Mutations in an antibody Fv against a bacterial PC4 domain protein

The target was a bacterial transcriptional coactivator p15 (PC4) C-terminal domain-containing protein.

Target sequence: MAEFTFNIEEHLLTLSENDKGWTKELNRVSFNGAEAKWDIRTWSPDHTKMGKGITLTNEEFKTILDAFRK

Starting Fv, numbered sequentially along each chain: VH: EVQLVESGGGLVQPGGSLRLSCAASGFTYSYFNMHWVRQAPGKGLEWVASIYSSIDLTSYADSVKGRFTISADTSKNTAYLQMNSLRAEDTAVYYCARHEYKRIPSYSIAVRFGYWGQGTLVTVSS VL: DIQMTQSPSSLSASVGDRVTITCRASQSIFSDLAWYQQKPGKAPKLLIYSASRLQSGVPSRFSGSRSGTDFTLTISSLQPEDFATYYCQQYLFFNTFGQGTKVEIK

This is the structural model for those sequences.
Amino acid sequence: MAEFTFNIEEHLLTLSENDKGWTKELNRVSFNGAEAKWDIRTWSPDHTKMGKGITLTNEEFKTILDAFRK
Amino acid sequence: EVQLVESGGGLVQPGGSLRLSCAASGFTYSYFNMHWVRQAPGKGLEWVASIYSSIDLTSYADSVKGRFTISADTSKNTAYLQMNSLRAEDTAVYYCARHEYKRIPSYSIAVRFGYWGQGTLVTVSS
Amino acid sequence: DIQMTQSPSSLSASVGDRVTITCRASQSIFSDLAWYQQKPGKAPKLLIYSASRLQSGVPSRFSGSRSGTDFTLTISSLQPEDFATYYCQQYLFFNTFGQGTKVEIK
Repeated sequence: MAEFTFNIEEHLLTLSENDKGWTKELNRVSFNGAEAKWDIRTWSPDHTKMGKGITLTNEEFKTILDAFRK
Repeated sequence: EVQLVESGGGLVQPGGSLRLSCAASGFTYSYFNMHWVRQAPGKGLEWVASIYSSIDLTSYADSVKGRFTISADTSKNTAYLQMNSLRAEDTAVYYCARHEYKRIPSYSIAVRFGYWGQGTLVTVSS
Repeated sequence: DIQMTQSPSSLSASVGDRVTITCRASQSIFSDLAWYQQKPGKAPKLLIYSASRLQSGVPSRFSGSRSGTDFTLTISSLQPEDFATYYCQQYLFFNTFGQGTKVEIK
């Protein structure tokens, strides 16, 4: 019996908060037990519900970091 | 069972160096991140350094920048703090700490500094 | 740089008292705040994360709240084992601890 799962393995940064308490965050998230990826996504206040978001590989995230370190 | 064990503390003269180790065991997740927090005798907690080794991201408190280096050997589940140019004000108990995450079937979240080591004392004195 | 101003620096209270400890952040940190308890000679212990979430195994007499950049730790009925020093920690950008509050039992 397989259910969709997610695991916020690391919280890195809160980007914004709306008046209902939903946050947009940069986290490391594991979906369905897979290796965690960088994830930018909105979350309910108790983090039990995920909103819209996008994942990044380690390589994609490093590319973003490198573009702004210089 | 999750454990963090610091080692490498001791007595050192000003200007000297020490390397602290933090061995982690019992963790099941695939990346290695670690934090050092120190406490001078009779004083409060001070964050020192953090490492996120999957992206080679390190950060340091201003008080130690340029003198301390955090590193990790993920194959040994161990973080290190290389402390150079030590000063009397670096005298403290040094803790390593790591995020805990709560795991239940289908849901979990990471929380700040849920695991701490026992601390190792560094004394910088002539 | 995010500063955390914690107050009071110390307090004395009796068993059964309601105790409150506050931290103020120098800028918005959303709810990226934790509270720790530390007893002499021991490592800190996490009590509260995300400003108001209770850590597993922590008694329900502990609670955390947020109003803007002001954060409060409350012990609803102080017990003898609650004699300790308490710290807040912001973790929005880097990490900053408050200076601590020593709670002494009268």

All structures and binding changes came from computed predictions, not measurements.

The first trial put histidine in place of heavy-chain Ser106, a CDR-H3 residue that grazed target Thr5 and Phe6. The predicted outcome for engagement of the target was essentially no change. Histidine rested more fully against Phe6, apparently to little benefit, and the starting design remained the baseline.

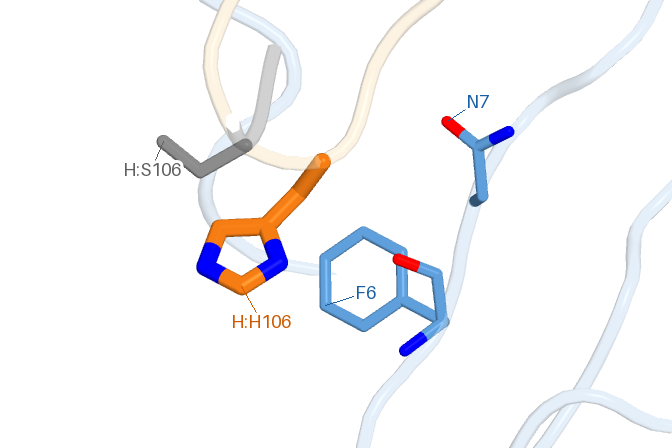
Histidine (orange) in place of heavy-chain Ser106 (gray) near target Phe6 and Asn7 (blue), with the old binder overlaid on the new pose. These views use one predicted model apiece and draw its polar contacts as dashes; the text goes by what most predictions agree on, which may be fewer bonds.

Valine was tried in place of light-chain Asp32, in CDR-L1, which hydrogen-bonded to target Thr14. The mutation was predicted to hinder binding severely. The variant could not be placed reliably on the target, so its contacts were unknown, but valine's inability to make that hydrogen bond was a plausible cause.

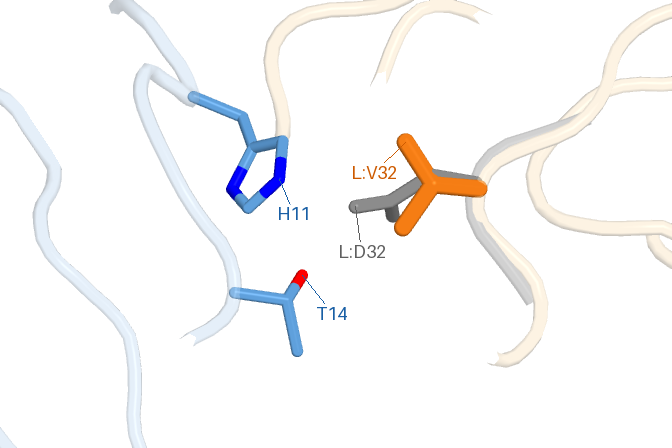
Valine in place of light-chain Asp32 near target His11 and Thr14, with the variant overlaid on the earlier design's pose.

Lysine went in place of light-chain Arg53, a CDR-L2 residue hydrogen-bonded to target His47 and the backbone of Pro45. Binding was expected to stay about level with the baseline. Lysine lost both bonds and only brushed Pro45, suggesting that they contributed little, at least while the positive charge remained.

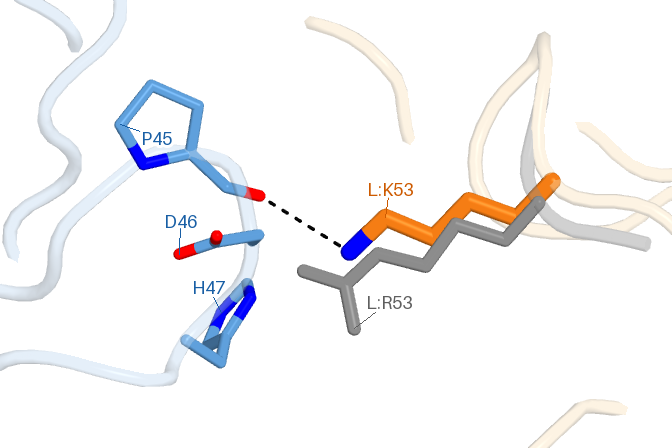
Lysine in place of light-chain Arg53, with target Pro45, Asp46 and His47.

The next trial put lysine in place of heavy-chain Ser108, in CDR-H3. The serine touched and hydrogen-bonded to target Asn7, while its backbone paired with that of target Ile8. As modelled, the lysine form gripped the target about as tightly as the baseline. It kept the Ile8 pairing and bonded to Asn7 through its own backbone, so this position probably depended more on main chain than side chain.

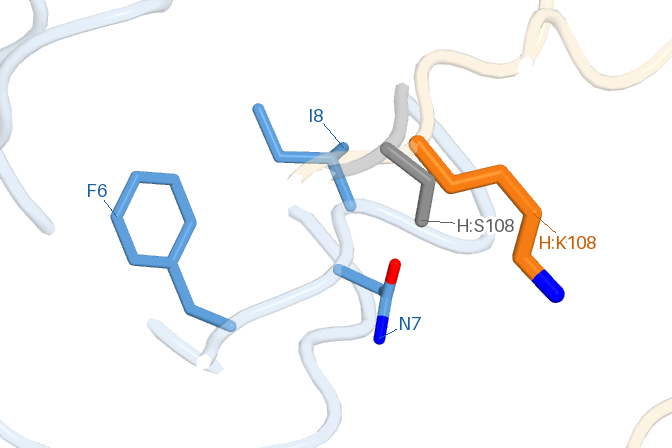
Lysine in place of heavy-chain Ser108, with target Phe6, Asn7 and Ile8.

In CDR-L3, lysine was tried in place of light-chain Tyr91, which had no consistent contact with the target. Against the baseline, predicted binding was roughly equivalent. Lysine just reached target Leu12. Light-chain Asp32 gained contact with target His11 and a bond to the Thr14 backbone, and light-chain Phe93 met target Leu13, while light-chain Leu92 left Thr14. These shifts may have cancelled out.

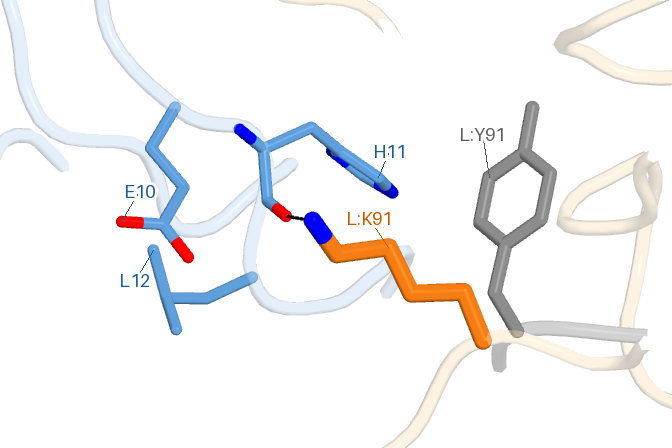
Lysine in place of light-chain Tyr91, with target Glu10, His11 and Leu12.

Tyrosine went in place of light-chain Phe30, a CDR-L1 residue lying along the target strand from Thr14 to Glu17. The computed result was no appreciable change in engagement. Tyrosine kept the same packing and added a hydrogen bond to the backbone of target Leu15. The ring common to both residues probably did the useful work.

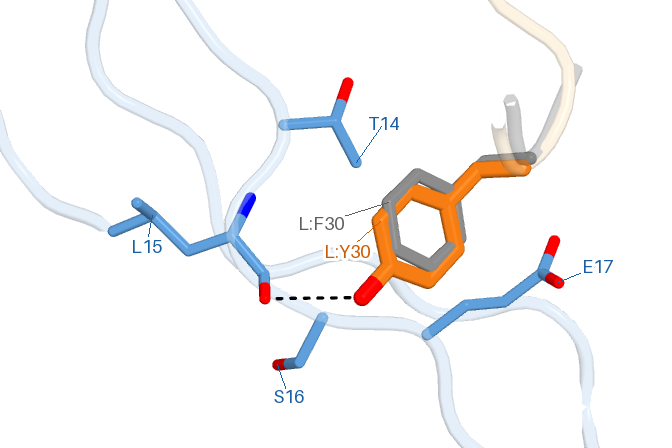
Tyrosine in place of light-chain Phe30, with target Thr14, Leu15, Ser16 and Glu17.

Leucine was tried in place of heavy-chain Tyr107, in CDR-H3, which lay against target Phe6, His47 and Thr48 and hydrogen-bonded to the Asp46 backbone. For this binder, the mutation was predicted to be about neutral. Leucine touched target Phe6, Ile8 and His47, and heavy-chain Tyr101 gained a bond to the backbone of target Glu9. These contacts may have offset the lost ones, or the tyrosine may have contributed little overall.

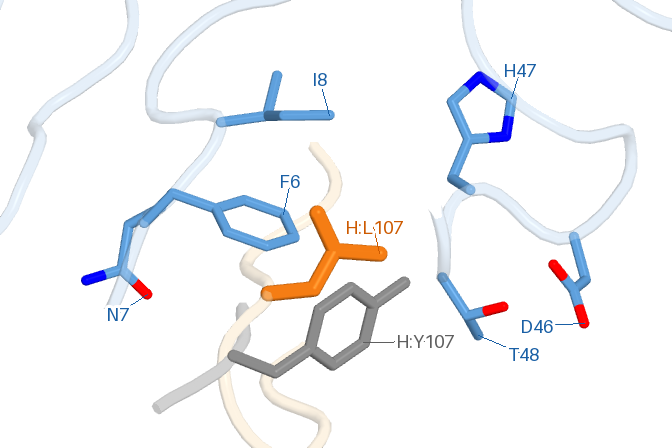
Leucine in place of heavy-chain Tyr107, with target Phe6 to Ile8 and Asp46 to Thr48.

Glycine then went in place of heavy-chain Tyr107, removing the side chain that spanned target Phe6 and the Asp46 to Thr48 loop. Binding was expected to increase greatly, and this variant became the baseline. Glycine only skimmed target Phe6 and Asn7, but heavy-chain Ile55, in CDR-H2, gained packing against Asn58, Lys62 and Leu65 on the target helix. Since leucine had given no such benefit, shedding bulk altogether or freeing the backbone may have let the Fv settle differently.

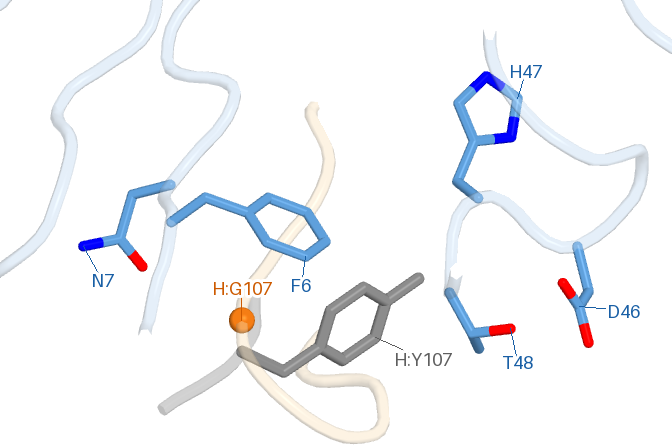
Glycine in place of heavy-chain Tyr107, with target Phe6, Asn7 and Asp46 to Thr48.

Arginine was tried in place of heavy-chain Ile109, a CDR-H3 residue resting against target Ile8 and His47. The arginine form was predicted to grip less tightly. It still reached both residues, but heavy-chain Tyr31, Tyr52 and Ile55 lost contact with target Arg28, Leu12 and Asn58, respectively. New contacts from heavy-chain Ile55 to target Arg28 and from the heavy-chain Ser108 backbone to target Asn7 did not compensate. A long, charged side chain probably suited this partly hydrophobic spot poorly.

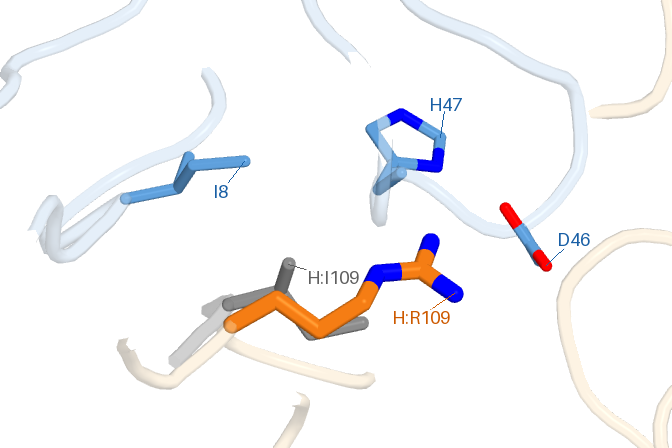
Arginine in place of heavy-chain Ile109, with target Ile8, Asp46 and His47.

In CDR-H2, threonine went in place of heavy-chain Ser54, which lightly touched target Arg28, Trp38, Asn58 and Lys62. Compared with the baseline, predicted binding was worse. Threonine grazed only Arg28 and Asn58. Heavy-chain Ile55 came away from target Lys62 and Leu65, and heavy-chain Asp56 lost its salt bridge with Lys62, suggesting that the extra methyl group nudged the loop off the helix.

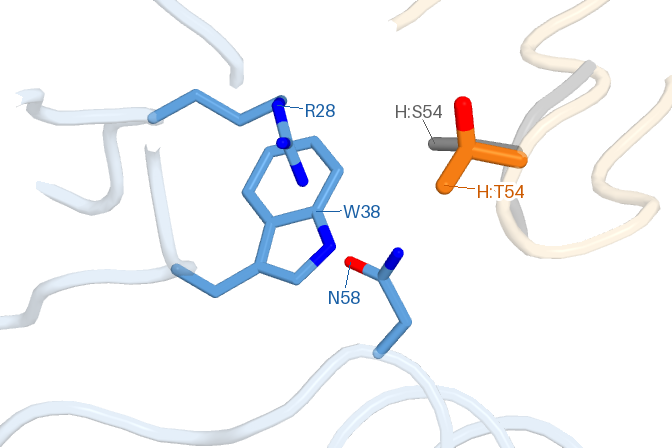
Threonine in place of heavy-chain Ser54, with target Arg28, Trp38 and Asn58.

Glycine was tried in place of heavy-chain Ser106, which in this baseline packed against target Phe6 and shared a backbone hydrogen bond with it. The predicted outcome was an improvement, and the mutation was carried forward. The backbone bond survived, although the packing on Phe6 disappeared, as did contact between heavy-chain Ile55 and target Asn58. The contacts did not explain the gain, though two consecutive glycines might have eased backbone pairing.

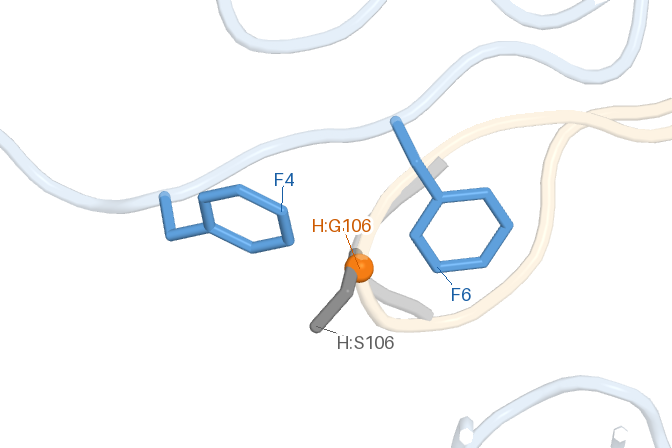
Glycine in place of heavy-chain Ser106, with target Phe4 and Phe6.

Tyrosine went in place of heavy-chain Ala110, a CDR-H3 residue that paired with the backbone of target Ile8 and touched Glu10. The mutation hindered modelled binding. Tyrosine lay against target Glu9, and both earlier contacts were gone. The large ring probably kept the two backbones from approaching closely enough to bond.

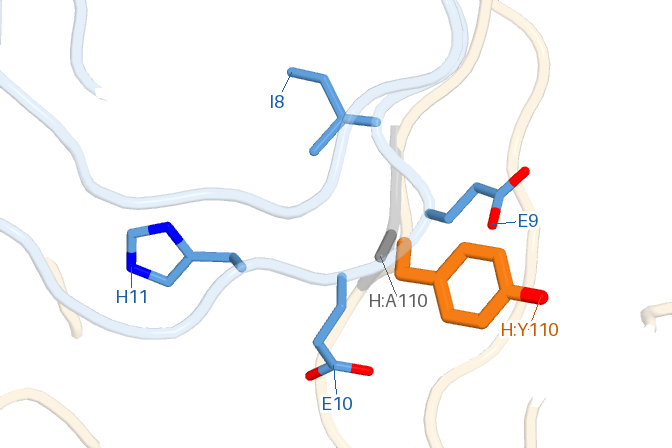
Tyrosine in place of heavy-chain Ala110, with target Ile8, Glu9, Glu10 and His11.

Glutamate was tried in place of heavy-chain Tyr52, a CDR-H2 residue then resting on target Leu12. Binding was expected to increase, and the variant became the baseline. Glutamate packed against target Glu10 and Trp38, and heavy-chain Ile55 regained target Asn58, while light-chain Arg53 lost its bond to target His47. Sitting near the like-charged Glu10 would normally be unfavorable, so any benefit more likely came from fit than from charge.

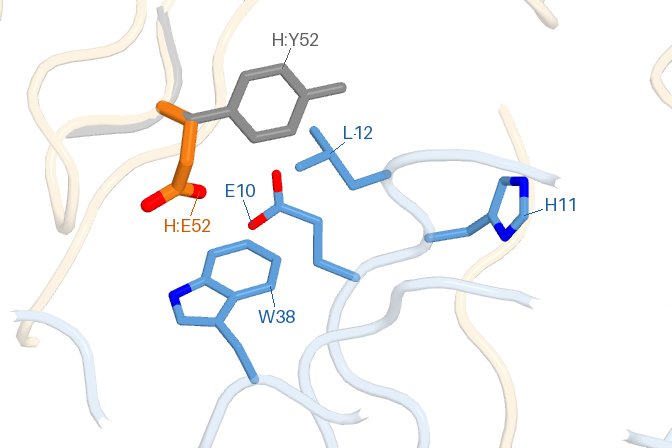
Glutamate in place of heavy-chain Tyr52, with target Glu10, His11, Leu12 and Trp38.

In CDR-H3, valine went in place of heavy-chain Ile104, which contacted target Phe6 and His47. The valine form was predicted to hold the target about as tightly as the baseline. It kept only Phe6, and heavy-chain Ile109 and light-chain Tyr91 lost target Ile8 and His11, respectively. Heavy-chain Tyr31 gained packing on target Glu9 and a bond to its backbone, perhaps balancing those losses.

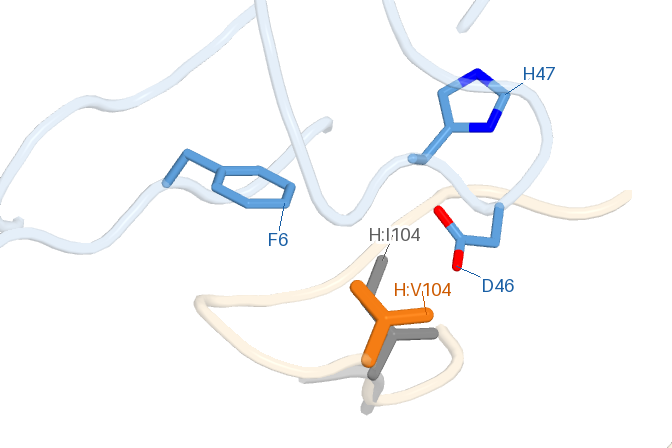
Valine in place of heavy-chain Ile104, with target Phe6, Asp46 and His47.

Methionine was tried in place of heavy-chain Pro105, a CDR-H3 residue touching target Thr48. Set against the baseline, computed binding was much the same. Methionine also touched Thr48, suggesting that the contact did not need proline's rigid ring.

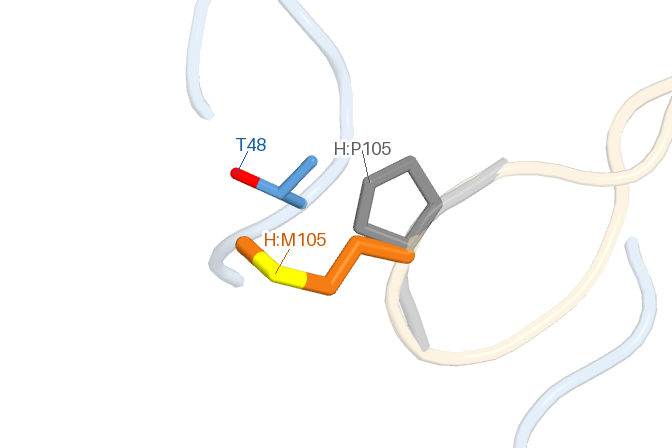
Methionine in place of heavy-chain Pro105, with target Thr48.

Proline went in place of heavy-chain Ser54, which now made glancing contact with target Arg28, Trp38 and Asn58. The predicted outcome for engagement was a loss. Proline packed against Arg28, and heavy-chain Tyr31 gained contacts with target Glu9 and Glu10, but heavy-chain Asn33, Glu52 and Leu57 lost target Glu10, Trp38 and Leu12, respectively. As with threonine, a bulkier and more constrained residue may have shifted CDR-H2.

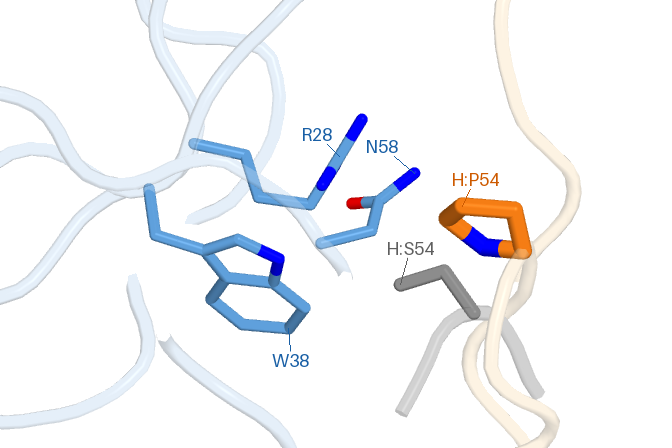
Proline in place of heavy-chain Ser54, with target Arg28, Trp38 and Asn58.

The best design carried three heavy-chain mutations: glutamate in place of Tyr52 and glycine in place of both Ser106 and Tyr107. It was predicted to bind far better than the starting Fv, with a confidently modelled interface.

Final sequence: VH: EVQLVESGGGLVQPGGSLRLSCAASGFTYSYFNMHWVRQAPGKGLEWVASIESSIDLTSYADSVKGRFTISADTSKNTAYLQMNSLRAEDTAVYYCARHEYKRIPGGSIAVRFGYWGQGTLVTVSS VL: DIQMTQSPSSLSASVGDRVTITCRASQSIFSDLAWYQQKPGKAPKLLIYSASRLQSGVPSRFSGSRSGTDFTLTISSLQPEDFATYYCQQYLFFNTFGQGTKVEIK

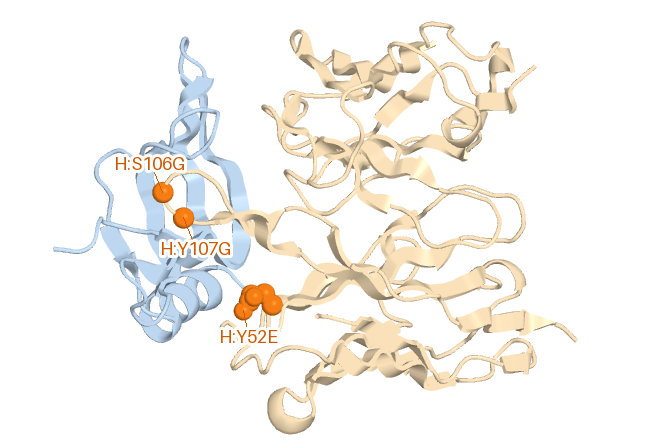
The whole final complex, with the target pale blue, the binder pale orange and the side chains that differ from the start as orange spheres.

Overall, the predictions favored a CDR-H3 that paired its backbone with target Phe6 and Ile8 through heavy-chain positions 106, 108 and 110. Glycine did best of the residues tried at 106 and 107, with a small alanine at 110 and a hydrophobic isoleucine at 109. In CDR-H2, they favored glutamate over tyrosine at 52 and serine at 54, with heavy-chain Ile55 against target Trp38 and the helix, and heavy-chain Asp56 paired with target Lys62, although neither 55 nor 56 was varied. The favored design also kept an aromatic ring at light-chain position 30 along target Thr14 to Glu17, and a hydrogen bond from light-chain Asp32 to Thr14. The predictions argued most strongly against valine at light-chain position 32, and also against arginine at heavy-chain 109, a large ring at heavy-chain 110, and threonine or proline at heavy-chain 54.